The target was a bacterial HORMA domain-containing protein from Xanthomonas: MTSTDSPSASTPELSADEIGKRFLKLIGALKSSSDLSPERVNEVVGVRLEHFNAILGQRVESFAYSQLLGGDWSYEIQYLPAAAMRSPGVSLNFVHKSDRYAAMTDICQLSFEDYHNAMKAMGFGDAPNYGELGQLIDWRYHKDGMTVSIASRPEVTALDGKKYRACVTSISTVNE

The starting design was a 70-residue minibinder: MSEERRRLIGQRAILTAIKEELRAEGLKPSRFTDEELKQYIRNFFDENGIDDPEELIETLGLDEIKEYLR

Modelled complex:
């Protein structure tokens, strides 16, 4: 049997759970947000961030990478350099081309519970963050001066219409 | 990555910076009227030398901006 061990020359496409695990690995490797750099993100996550110097004539520098996940979903990795009022930050977001509320069933193999347990295994303390009307906004994770936010939403995961799974829409470092 | 995608990501970077400034100032975006939010964005653009806050507001719409800043 002959086989080739040379896949396509392009970077392999990552699934939603693969990129999520790599992002969690990045978070676990940081002592603080000051350890972030575009090079560190590229190395640990395995993407090549693009630098945006002049979008909208703005002075807010950004580094990002985006990849299609299938259907109309994509992921985005974004690194924001330090600025006068903020430390460096990094985020992973799952975005839909035209409908923010589209079903996430195809990209929810790594659920909120999986992300949450990974954060706790890394030693983060956790707490929910509620809005003024009592609605859950995100879940916050704290360790050694670093804060991470995970936003999620309930999702139907079975054909019978029962909603028993929370799917992650974003995970990011946040200041404070 | 397409030019449209780069533009949207850049706009979200601006919103992230606005969100961090709101937090540092102890301001809650949920308590802003629409006009107060627009004016905060305009002031942020002016203070940071960023042109055309109306383009960001029109492109994303206030509902999406509020969701991002929540």
């Amino acid at each position: 049997m002959t086989s080739t061990d040379s896949p396509s020359a392009s970077t392999p496409e990552l699934s939603a759970d693969e990129i999520g695990k790599r992002f969690l690995k990045l978070i676990g490797a940081l002592k603080s947000s000051s350890d972030l750099s575009p090079e560190r993100v590229n190395e640990v996550v395995g993407v090549r961030l693009e630098h945006f110097n002049a979008i909208l004539g703005q002075r807010v520098e950004s580094f990002a990478y985006s990849q299609l996940l299938g259907g109309d979903w994509s992921y985005e990795i974004q690194y924001l350099p330090a600025a006068a009022m903020r430390s460096p930050g990094v985020s992973l977001n799952f975005v839909h081309k035209s409908d923010r509320y589209a079903a996430m069933t195809d990209i929810c193999q790594l659920s909120f519970e999986d992300y949450h347990n990974a954060m706790k295994a890394m030693g983060f303390g956790d707490a929910p963050n509620y809005g003024e009307l009592g609605q859950l906004i995100d879940w916050r994770y704290h360790k050694d001066g670093m804060t991470v936010s995970i936003a999620s939403r309930p999702e139907v995961t079975a054909l019978d219409g029962k909603k028993y799974r929370a799917c992650v829409t974003s995970i990011s470092t946040v200041n404070e | 990555m397409s030019e449209e995608r780069r533009r949207l990501i850049g706009q979200r970077a601006i919103l992230t910076a606005i969100k961090e400034e709101l937090r540092a100032e102890g301001l809650k975006p949920s308590r802003f009227t629409d006009e107060e939010l627009k004016q905060y964005i305009r002031n942020f653009f002016d203070e940071n030398g960023i042109d055309d806050p109306e383009e960001l507001i029109e492109t994303l719409g206030l509902d999406e901006i509020k969701e991002y800043l929540r």

The site spanned a face of the target's strands, including A64, E76, Q78 and L80, and the surrounding loops, with F52 and L56 offering hydrophobic surface. The binder lay against it mainly through helix 1. Every structure and every effect on binding described here was computed, and none was measured. Each round tested one binder mutation on the baseline, the best design up to that point.

R23P, in helix 1, was predicted to be deleterious. The arginine had hydrogen-bonded to the backbone of target N175 and rested against N175 and E176. Proline kept no stable contact, and its lack of an amide hydrogen may also have disturbed the helix.

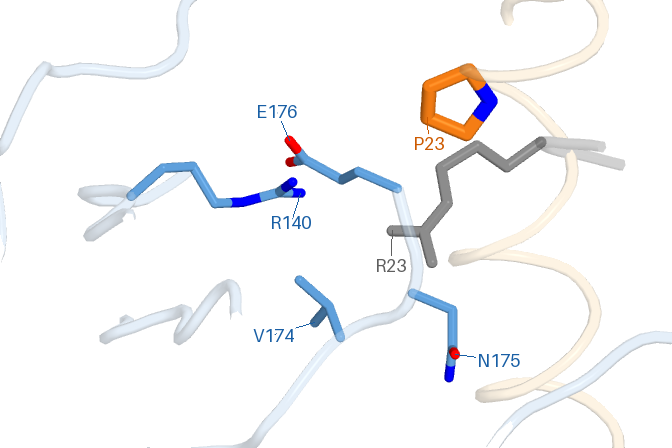
R23P beside target N175 and E176, with the old side chain in gray, the new one in orange and target residues in blue. Here and below, any dashes link polar atoms that lie close in one sampled model; only those that persist from model to model count as bonds in the text.

Q11L, also in helix 1, was predicted to improve binding and became the baseline. Glutamine had made no lasting contact, whereas leucine grazed target I55, and binder D51 gained a backbone hydrogen bond to target Q58. So light a touch explained little, though leucine may have suited this hydrophobic edge.

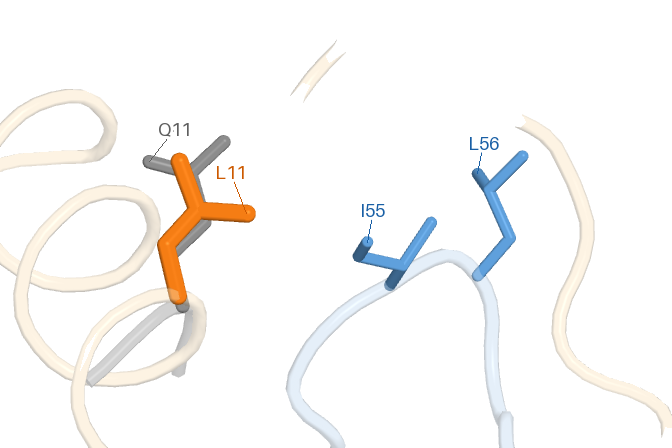
Q11L with target I55 and L56.

L11I ranked lower. Isoleucine packed against target L56, but the hydrogen bonds from binder R5, S30 and D51 to target S74, E132 and Q58 disappeared. Hydrophobicity alone was apparently insufficient, perhaps because a β-branched side chain sat less comfortably in the helix.

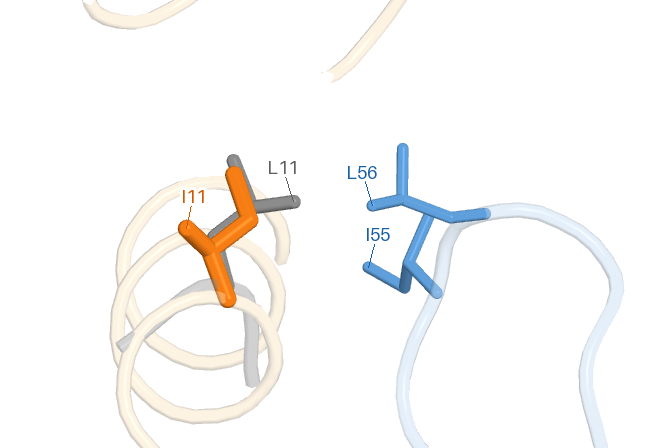
L11I with target I55 and L56.

R5Y, near the start of helix 1, was predicted to be severely damaging. Arginine had formed a salt bridge with target E76 and hydrogen bonds to S66 and S74. Tyrosine engaged only S66, suggesting that a neutral ring could not replace a flexible, positive side chain here.

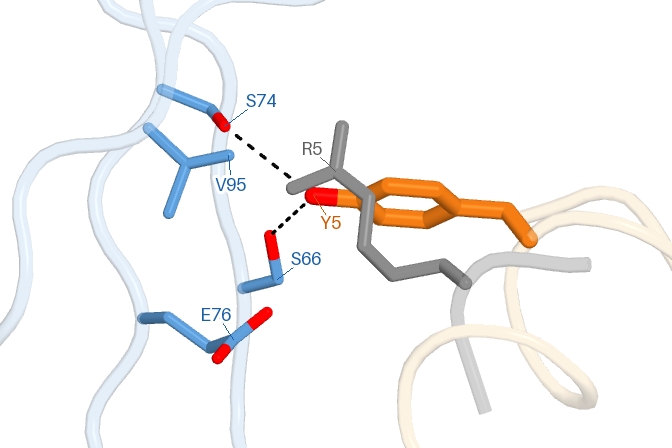
R5Y with target S66, S74 and E76.

The loop mutation R31W was predicted to diminish binding. A salt bridge with target E132 became a hydrogen bond to the same residue. The indole could still donate to the carboxylate, so the missing charge was a likely cause.

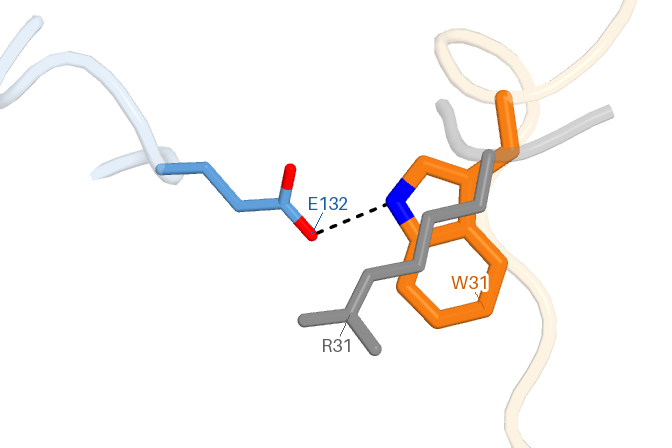
R31W with target E132.

E64W, in helix 4, ranked far lower. Glutamate had only brushed target R100, and tryptophan packed against it, while binder M1 and R5 lost contacts elsewhere. The extra packing may have been a poor exchange for a negative charge near an arginine.

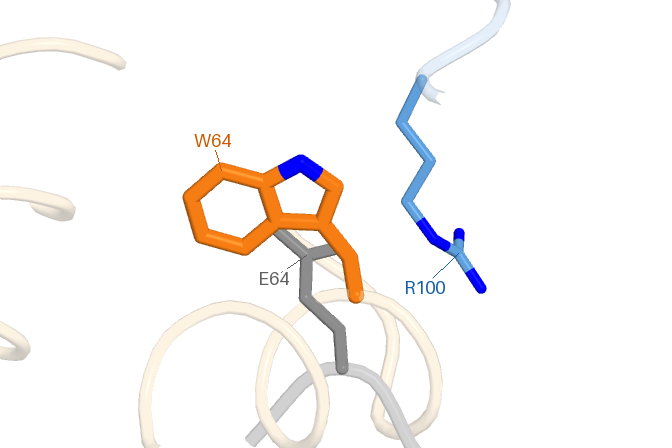
E64W with target R100.

R12Q, in helix 1, was predicted to impair binding. The salt bridge with target E76 dwindled to a marginal contact, and binder R5 lost its hydrogen bond to target S74. Glutamine, shorter and uncharged, was presumably a weaker partner for the carboxylate.

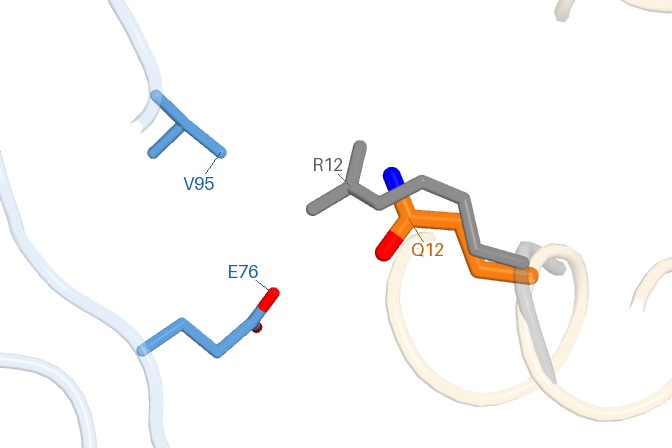
R12Q with target E76 and V95.

E64K was predicted to be strongly deleterious. No reliable binding pose emerged, so its contacts could not be compared. Repulsion from target R100 was plausible, and both replacements of binder E64 had removed an acid that seemed to matter more than its faint contact implied.

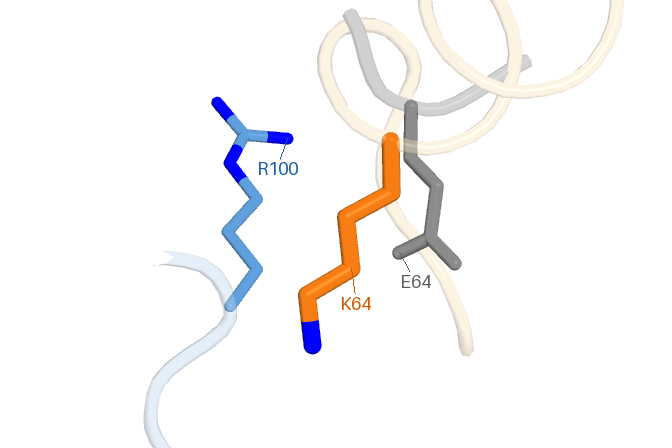
E64K with target R100.

I50H, in a loop, ranked lower. Isoleucine had lightly touched target Q58 and V60, whereas histidine lay against R59. The binder shifted and lost contacts through M1 and R5, so the polar ring may have drawn it into a less favorable position.

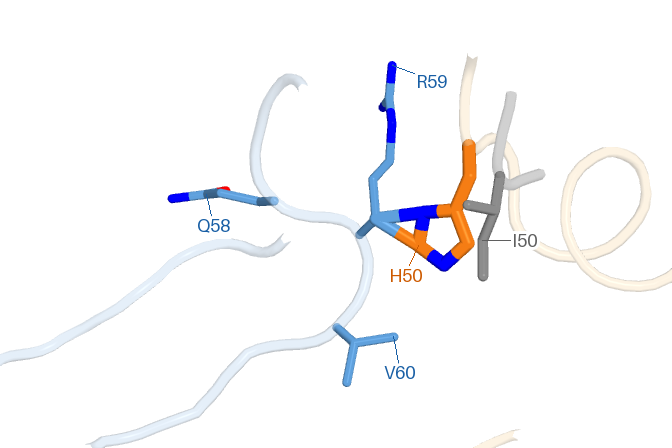
I50H with target Q58, R59 and V60.

E20V, in helix 1, was predicted to diminish binding sharply. Glutamate had made a salt bridge with target R86 and a hydrogen bond to N175. Valine still touched both but could form neither bond, and the pose moved. This part of the site appeared to need polar pairing.

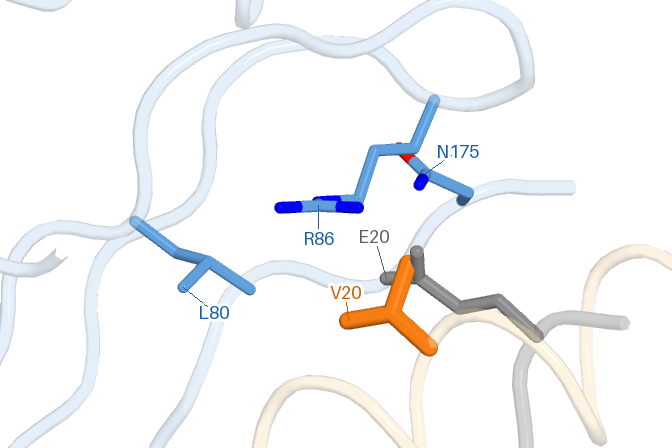
E20V with target R86 and N175.

Y68R, in helix 4, was predicted to be damaging. Tyrosine had held no consistent target contact, and arginine gained a salt bridge with target E76, but the binder shifted and lost M1 and R5 contacts. E76 already paired with binder R5 and R12, so another arginine may have competed with them.

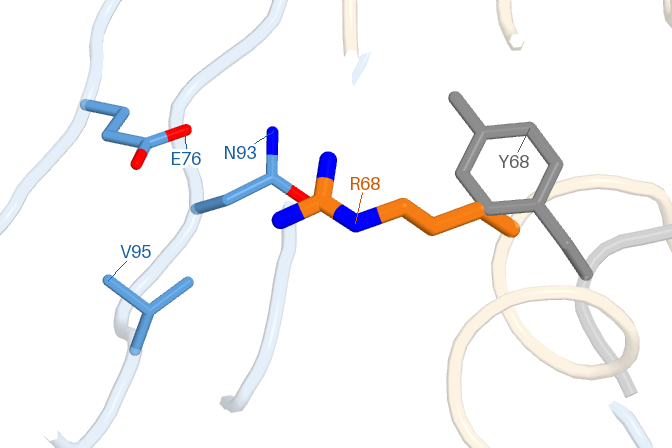
Y68R with target E76, N93 and V95.

R70Q, at the C-terminus, was predicted to be beneficial and was carried forward alongside Q11L. Both side chains packed against target I137. The gain appeared nearby, where binder E67 formed a salt bridge with target R100 and a hydrogen bond to Y101, although the D51 backbone bond was lost. Removing a positive charge may have freed E67 to engage the target.

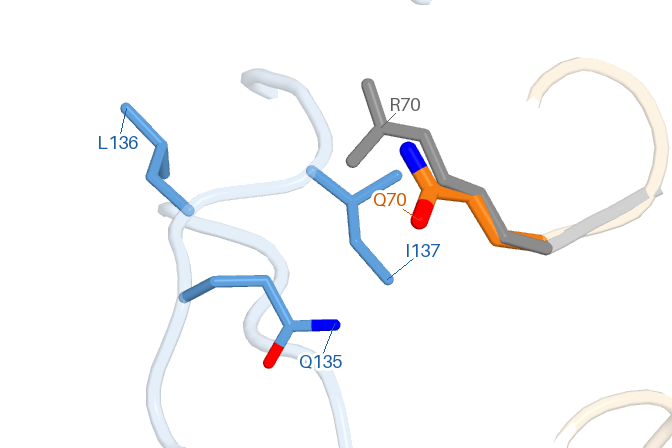
R70Q with target Q135, L136 and I137.

The loop mutation S30K ranked much lower. Serine had hydrogen-bonded to target E132, while lysine merely skimmed Q135. Despite its complementary charge, lysine did not pair with E132, possibly because it was too long for a spot that fitted a small hydroxyl.

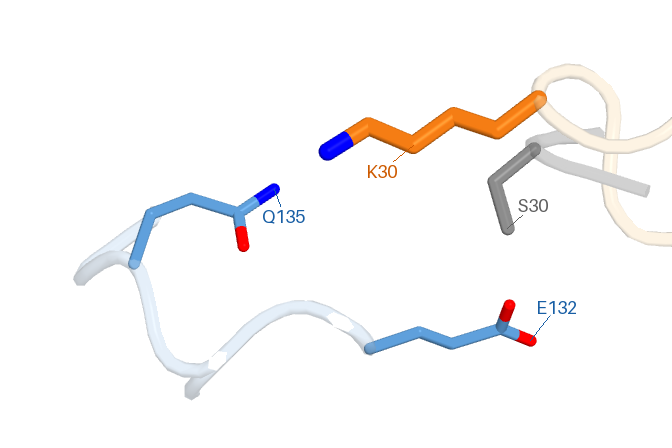
S30K with target E132 and Q135.

A13L, in helix 1, was predicted to boost binding and joined the baseline. Alanine had touched target L80, whereas leucine nestled among F52, L56, S62, F63, A64 and Q78. The pose adjusted, giving up M1 contacts while binder R5 reached target L68, R12 reached V95 and T16 hydrogen-bonded to Q78. Leucine probably filled a largely hydrophobic hollow that alanine had left open.

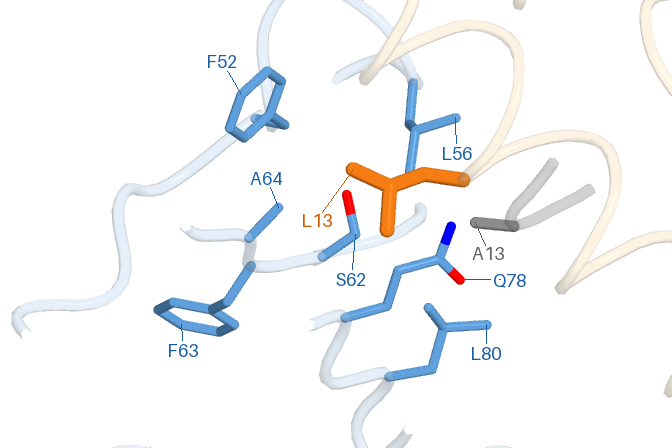
A13L with target F52, L56, S62, F63, A64, Q78 and L80.

I9L, in the same helix, was predicted to be neutral and was not kept. Both isomers packed against target F52 and E76, with leucine exchanging S66 for A64 and Y65. Gains and losses elsewhere seemed to balance, suggesting some latitude in shape at this position.

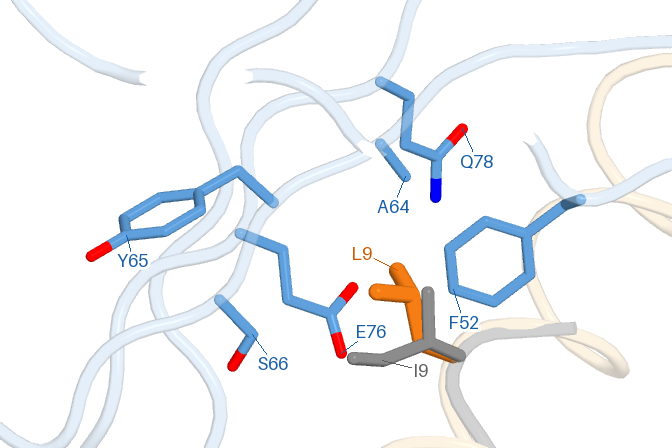
I9L with target F52, A64, Y65, S66 and E76.

L13R was predicted to impair binding severely. Arginine abandoned leucine's hollow for target V60, E61 and L80, hydrogen-bonding to the E61 backbone but approaching the like charge of R86. The pose shifted, and the new contacts of binder R5, R12 and T16 vanished. Lost burial and charge repulsion probably both contributed.

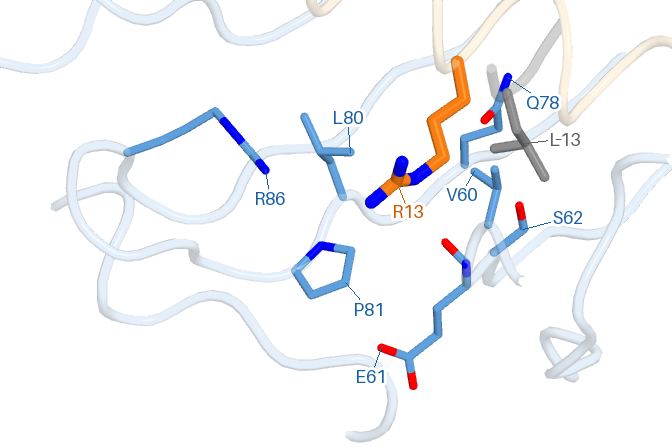
L13R with target V60, E61, L80 and R86.

R12F was predicted to be highly damaging. Arginine had paired with target E76 and packed against V95, while phenylalanine only grazed Q78. As with R12Q, the salt bridge was gone, which pointed to a need for positive charge here.

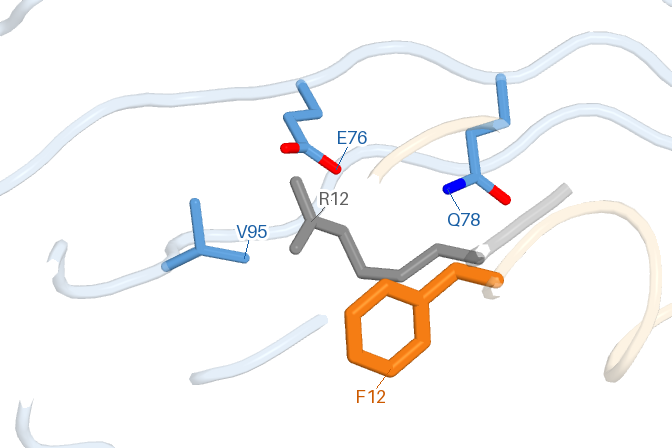
R12F with target E76, Q78 and V95.

The best design carried Q11L, A13L and R70Q, had a confidently predicted interface and ranked far higher than the start: MSEERRRLIGLRLILTAIKEELRAEGLKPSRFTDEELKQYIRNFFDENGIDDPEELIETLGLDEIKEYLQ

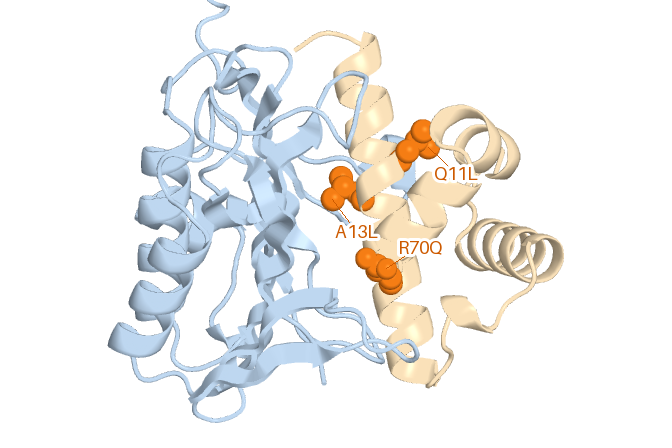
The final complex, with the target in pale blue, the binder in pale orange and side chains that differ from the start as orange spheres.

Overall, the predictions favored a hydrophobic center on helix 1 surrounded by matched polar pairs. Binder position 13 did best with leucine, packed between target F52, L56 and the strands. Position 9 accepted isoleucine or leucine against F52, while position 11 preferred leucine to glutamine or isoleucine.

Around that center, the predictions favored arginine at binder position 12 for target E76, at 5 near S66, at 23 for the N175 backbone and at 31 for E132. They favored glutamate at binder position 20 for target R86 and N175, serine at 30 and isoleucine at 50. Near target R100, the preferred arrangement kept binder E64 and E67, with neutral glutamine at 70.

The changes to avoid, by these predictions, were replacing those charged side chains with aromatic or other neutral ones, putting lysine at 30 or 64, placing arginine at 13, and crowding target E76 with another arginine from position 68. A new contact was no guarantee of a higher rank, especially when established ones were lost with it.